Side-chain replacements in a nanobody against a UPF0033 domain

The target is a UPF0033 domain-containing protein from Pasteurellaceae: MQHQLDLTQYICPMPVLLTKQALENLPQGHQLIILVNYTSAVKDFELLCKKYNYQLISVESKPDYQKLLIKK

The starting binder is a nanobody: QVQLQESGGGLVQAGGSLRLSCAASGRTSSIYAMGWFRQAPGKEREFVAAIFVKDGETNYADSVKGRFTISRDNAKNTVYLQMNSLKPEDTAVYYCAAFELLSYGPGRQYWGQGTQVTVSS

The predicted pose of the binder on its target:
Amino acid sequence: MQHQLDLTQYICPMPVLLTKQALENLPQGHQLIILVNYTSAVKDFELLCKKYNYQLISVESKPDYQKLLIKK
Amino acid sequence: QVQLQESGGGLVQAGGSLRLSCAASGRTSSIYAMGWFRQAPGKEREFVAAIFVKDGETNYADSVKGRFTISRDNAKNTVYLQMNSLKPEDTAVYYCAAFELLSYGPGRQYWGQGTQVTVSS
Repeated sequence: MQHQLDLTQYICPMPVLLTKQALENLPQGHQLIILVNYTSAVKDFELLCKKYNYQLISVESKPDYQKLLIKK
Repeated sequence: QVQLQESGGGLVQAGGSLRLSCAASGRTSSIYAMGWFRQAPGKEREFVAAIFVKDGETNYADSVKGRFTISRDNAKNTVYLQMNSLKPEDTAVYYCAAFELLSYGPGRQYWGQGTQVTVSS
């Protein structure tokens, strides 16, 4: 099952903090789509996923935002 | 909409303590987290602390860990920032923030007008 959060309007570091909170509340195997602006570093989400054994499945770079797909 | 009102700022000597308050009013049901940011003259607004409404989880900037504590009154939409062991580098305007999470579309953020904290050496 796939969920989406649009975090493009948030000041850093709130996007990664909200992503962490959202993933903690998801069932195992569910997927989360995260939209963030370019003030967010993909590396921070990579580190989050590595720390908690989530999968960062894909990163799409669009002109005005980034779309990340994470599996719990 | 959401309105945020900070209070508790002031002048304090280094090593001292202050407690900031921020009351949220308006349409607060979608607020997922609240927090504090600060802005010193000539610098960009920086993160200080945040608390999640649902479970009370807290996060702090490294520069304030061990000295500042964010808390929330469960009965109110009010957050507090207890600031201990204050240093001159903590001098800034402190802004309360609230973060709205929506089922679709971009979540929004709201800001108070700020309260001045001045720490003298």

The site spans a target helix carrying M14, L17, L18, K20 and Q21, the preceding loop from Q9 to P13, and the N-terminal strand. At the start, the binder's CDR2 lies against the helix, CDR3 reaches the loop and strand, and framework residues cover target I11 to L17. Numbering is sequential along each chain, rather than by an antibody scheme.

All structures and effects here come from prediction, not measurement, and real binding may differ. Each mutant is compared with the parent, the best design so far.

When you put F52Y in CDR2 and R108Y in CDR3, predicted affinity falls sharply. In the parent, F52 packs against target L17, L18 and Q21, while R108 only grazes target Y10. The mutant has no reliable pose. A hydroxyl may be unwelcome beside the leucines, but either replacement could be responsible.

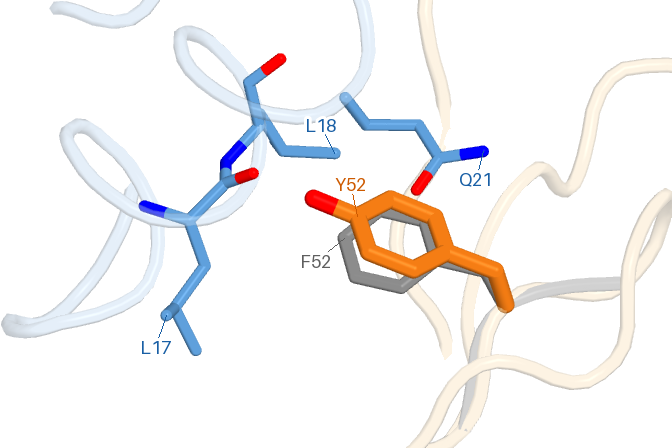
F52Y laid onto the parent's pose near L17, L18 and Q21, with the old side chain gray, the new one orange and target residues blue. In every panel, a dashed line is a polar contact in that particular model; the description keeps to bonds found in a majority of the models.

With E100V and G105N in CDR3, the mutant is expected to come out level with the parent. Position 100 hydrogen-bonds to target Y10 through its backbone, which valine does as well as glutamate. Position 105 brushes target D6 either way.

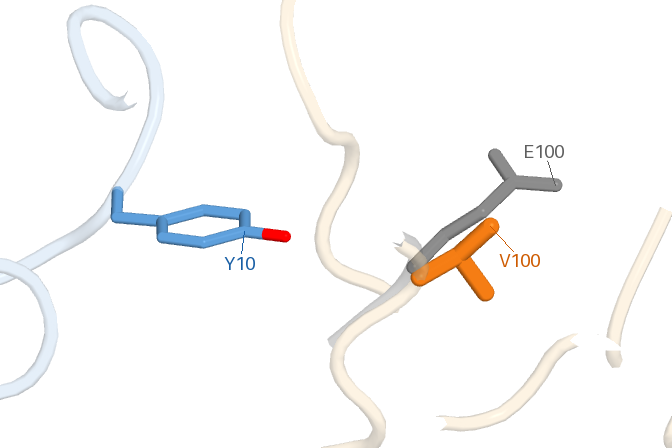
E100V beside target Y10.

The G105Y, P106Y mutant, set against the parent, is a weaker binder in the model. In CDR3, Y105 gains a backbone hydrogen bond with target D6, while Y106 keeps proline's packing on D6 but loses target Q9. The new bond may not repay the lost packing or altered loop shape.

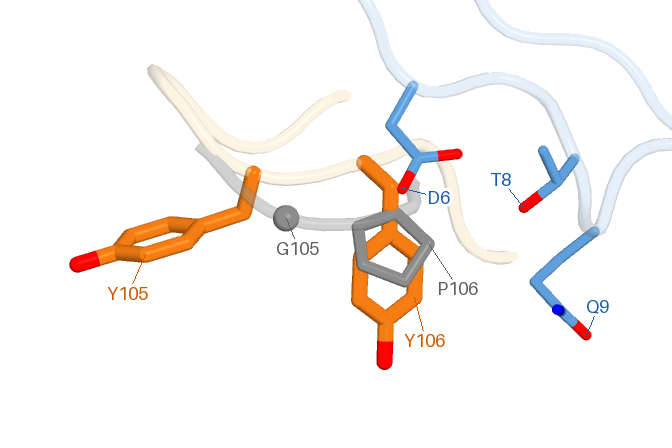
G105Y and P106Y near target D6, T8 and Q9.

Y32D in CDR1 with L101V in CDR3 gives a stronger predicted binder. Y32 rests on target L18, whereas D32 has no lasting contact. V101 takes over L18 while keeping leucine's contact with target L5, and binder Q109 leaves target I11. Valine may cover this hydrophobic spot better, though the effects cannot be separated. This mutant becomes the parent.

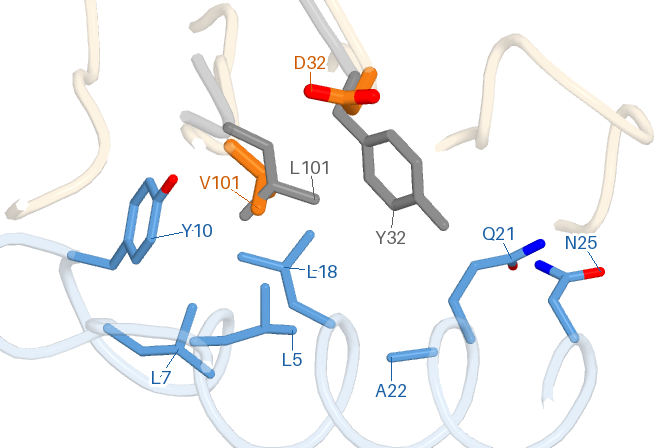
Y32D and L101V with target residues including L5, L18 and Q21.

When A50I and F52I enter CDR2, computed affinity drops steeply. Position 50 still packs on target M14, but I52 retains only Q21, giving up L17 and L18, and binder F47 also loses L17. Uncovering these leucines is a plausible cause, although extra bulk at 50 may contribute.

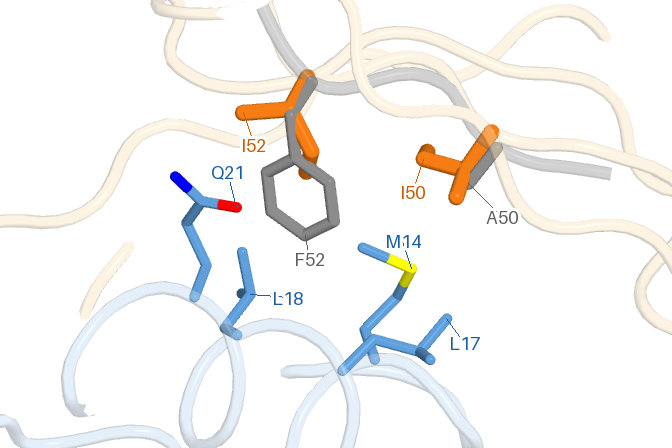
A50I and F52I against target M14, L17, L18 and Q21.

S30G, in CDR1, should match the parent in predicted binding. Neither serine nor glycine makes a persistent contact with the target, so there is little to lose.

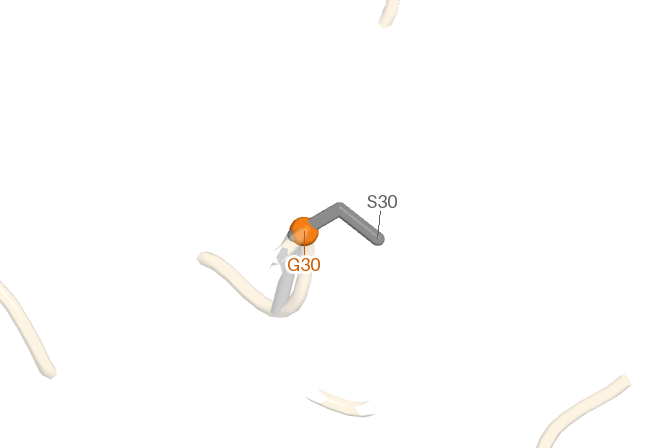
S30G, with no target residue close enough to draw.

The A50N, K54D mutant is modelled as equivalent to the parent. In CDR2, asparagine packs on target M14 as alanine does, and position 54 skims target N25 with either charge. Binder V101 loses target L5 without evident cost.

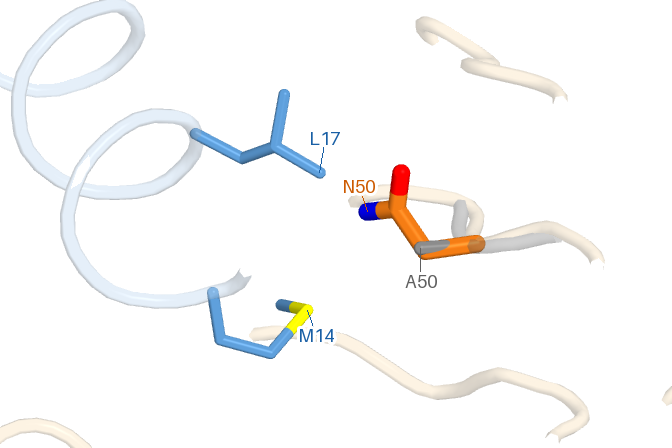
A50N beside target M14 and L17.

F52L in CDR2 with F99P in CDR3 makes a far weaker predicted binder. The parent's F52 covers the target helix, and its F99 packs on target Y10, I11 and M14. With both rings gone, no dependable pose emerges. Proline could also distort CDR3, so the cause remains uncertain.

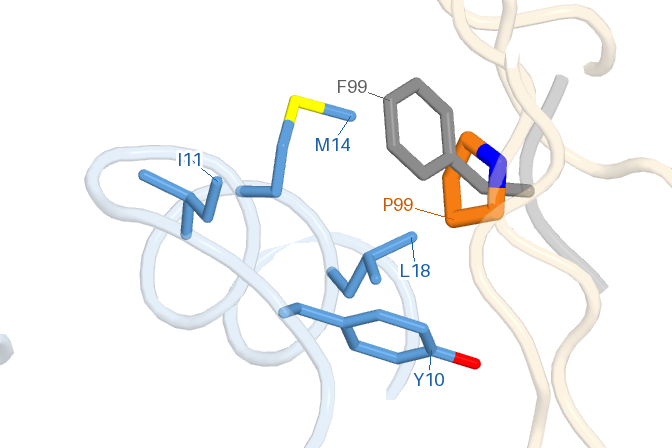
F99P near target Y10, I11, M14 and L18.

When you introduce N59Q in CDR2 and F99Y in CDR3, modelled affinity falls a long way. Position 59 stays on target L17. Y99 keeps target Y10 and M14 but loses I11, and binder Q109 loses its hydrogen bond to the I11 backbone, although binder R108 gains a backbone bond to Y10. This largely nonpolar spot may accommodate a hydroxyl poorly, but N59Q cannot be excluded.

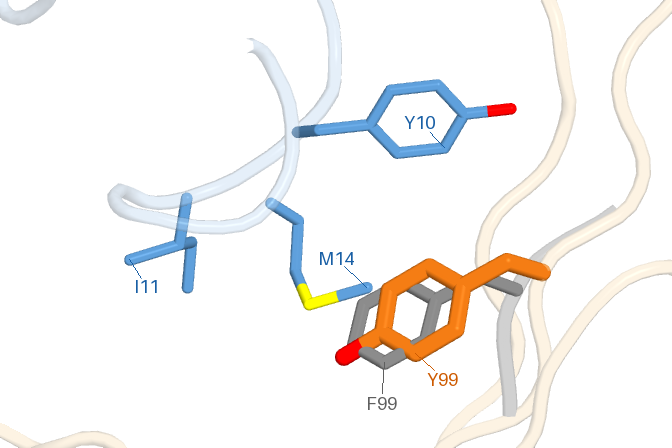
F99Y against target Y10, I11 and M14.

A33I, in CDR1, is expected to come out ahead of the parent. Alanine hardly reaches target M14, while isoleucine packs on M14, L17 and L18, probably filling space over this hydrophobic face. The pose shifts: binder D32 meets target Q21, F52 trades target L18 for K20, F47 trades target L17 for M14, and A50 leaves M14. This mutant is the new parent.

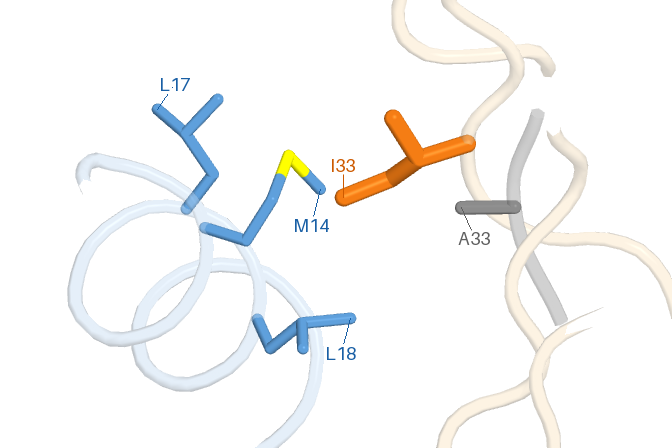
A33I against target M14, L17 and L18.

The D55E, N59K mutant, changed in CDR2, is the parent's equal in predicted binding. Position 55 remains negative near target E24, so any repulsion persists, and lysine packs on target L17 as asparagine does. Binder K54 loses a hydrogen bond to target N25, apparently at little cost.

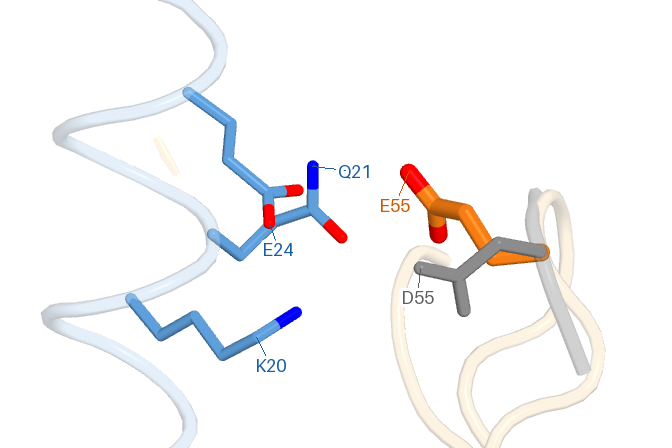
D55E near target K20, Q21 and E24.

K54Y in CDR2 with P106Y in CDR3 gives comparable computed affinity. Y54 gives up the bond to target N25 and merely brushes Q21. P106 has no stable contact in this parent, and Y106 only skims target Q4 and L5. Binder G107 gains a backbone bond to target Y10, while F47 leaves target M14.

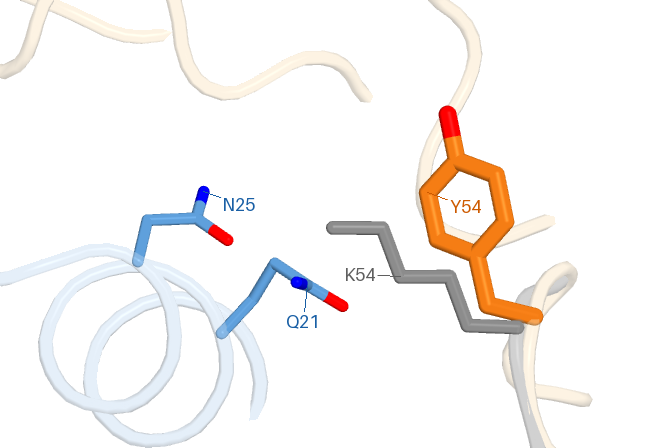
K54Y near target Q21 and N25.

When I33L goes into CDR1 and Y104D into CDR3, predicted affinity holds. Leucine keeps target L17 and adds Q21, but loses M14 and L18. Unlike Y104, D104 engages the target, packing on H3 and hydrogen-bonding to the Q4 backbone. Binder K54 loses its bond to target N25. Gains at the strand may offset losses at the helix.

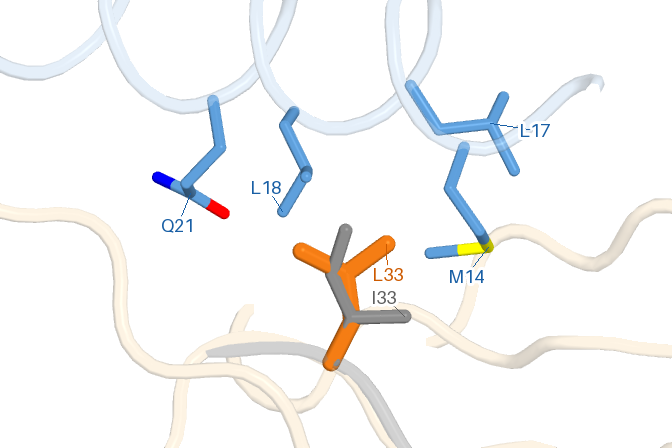
I33L beside target M14, L17, L18 and Q21.

Q109E, in CDR3, is expected to fall behind the parent. Glutamine packs on target Y10, whereas glutamate scarcely touches it. Binder E57 gains a salt bridge to target K51 and a hydrogen bond to target Y52, while K54 loses its bond to target N25. Glutamate lacks the amide's hydrogen-bond donor and is costlier to bury, which may explain the decline.

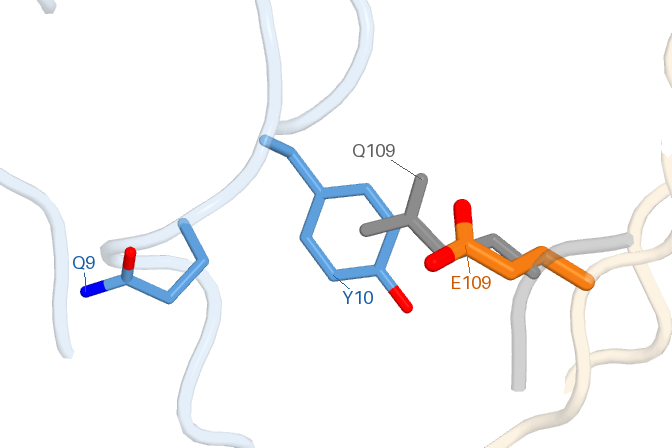
Q109E beside target Q9 and Y10.

The R108K mutant, set against the parent, is an equivalent binder in the model. This CDR3 position keeps its positive charge and its glancing contact with target Y10.

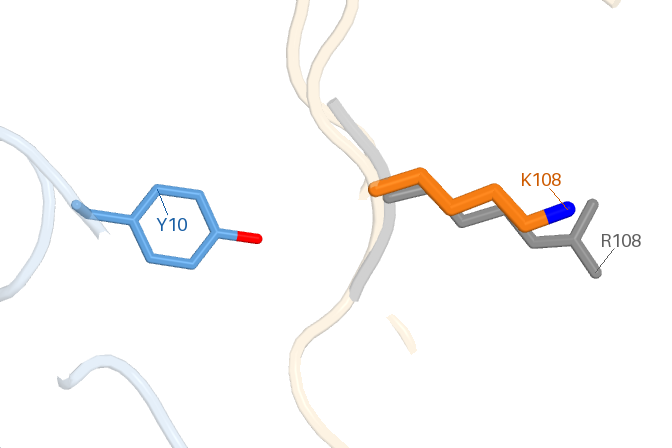
R108K beside target Y10.

S103L with Y104N, both in CDR3, yields a stronger predicted binder. Serine barely reaches target H3, but leucine packs on it. N104, replacing a tyrosine with no steady contact, hydrogen-bonds to the backbone of target Q4, partly through its own backbone. Binder R108 gains a backbone bond to target Y10, while F47 loses target M14 and K54 its bond to target N25. Together the replacements seem to fasten CDR3 to the strand, and this mutant becomes the parent.

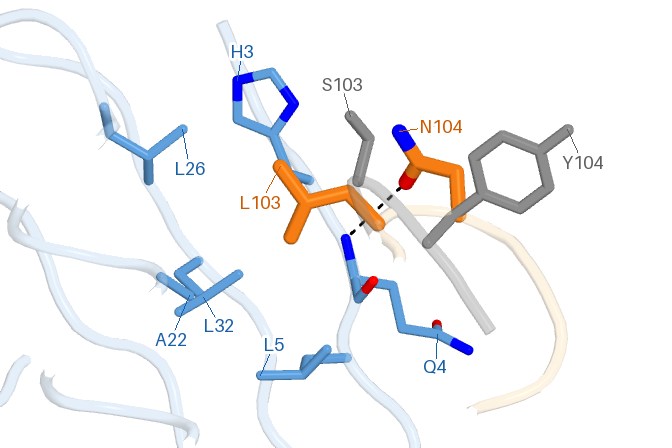
S103L and Y104N with target residues including H3, Q4 and L5.

When you put F99N and G107S into CDR3, computed affinity falls sharply. N99 touches target L18 instead of Y10 and M14. S107 turns a light contact with Y10 into a backbone hydrogen bond, but binder R108 loses its own, Q109 loses its bond to target Q9, and R45 leaves target I11. Binder F47 regains target M14 and D55 forms a salt bridge with target K20, yet these apparently cannot compensate. The missing ring is the likelier cause, though it is not isolated.

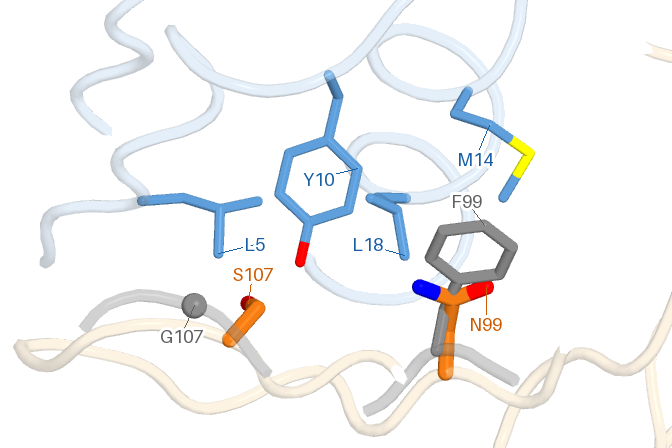
F99N and G107S near target L5, Y10, M14 and L18.

The best design carries Y32D, A33I, L101V, S103L and Y104N. It has a confidently modelled interface and is predicted to bind far better than the start: QVQLQESGGGLVQAGGSLRLSCAASGRTSSIDIMGWFRQAPGKEREFVAAIFVKDGETNYADSVKGRFTISRDNAKNTVYLQMNSLKPEDTAVYYCAAFEVLLNGPGRQYWGQGTQVTVSS

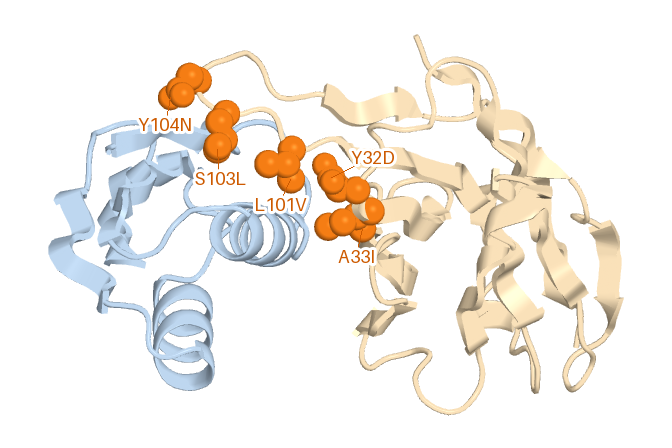
The final complex, with the target pale blue, the binder pale orange and side chains that differ from the start as orange spheres.

The predictions favor hydrophobic cover for the target helix: isoleucine at binder position 33 over M14, L17 and L18, with V101 on L18, Q21 and A22. They favor keeping F52 against the helix and F99 against target Y10 and M14. Every mutant that changes either phenylalanine, even to tyrosine, fares much worse, although each carries a second replacement.

Around this core, framework F37, R45, F47 and W111 cover target I11, P13 and M14, and binder E57 pairs with target K20. At the target's strand, the model favors a nonpolar side chain at binder 103 for H3, together with a small polar one at 104 for the Q4 backbone. Binder 109 does better as a neutral amide beside target Q9 and Y10, so glutamate is best avoided there. Binder positions 30, 54, 55 and 100 appear tolerant of the replacements tried.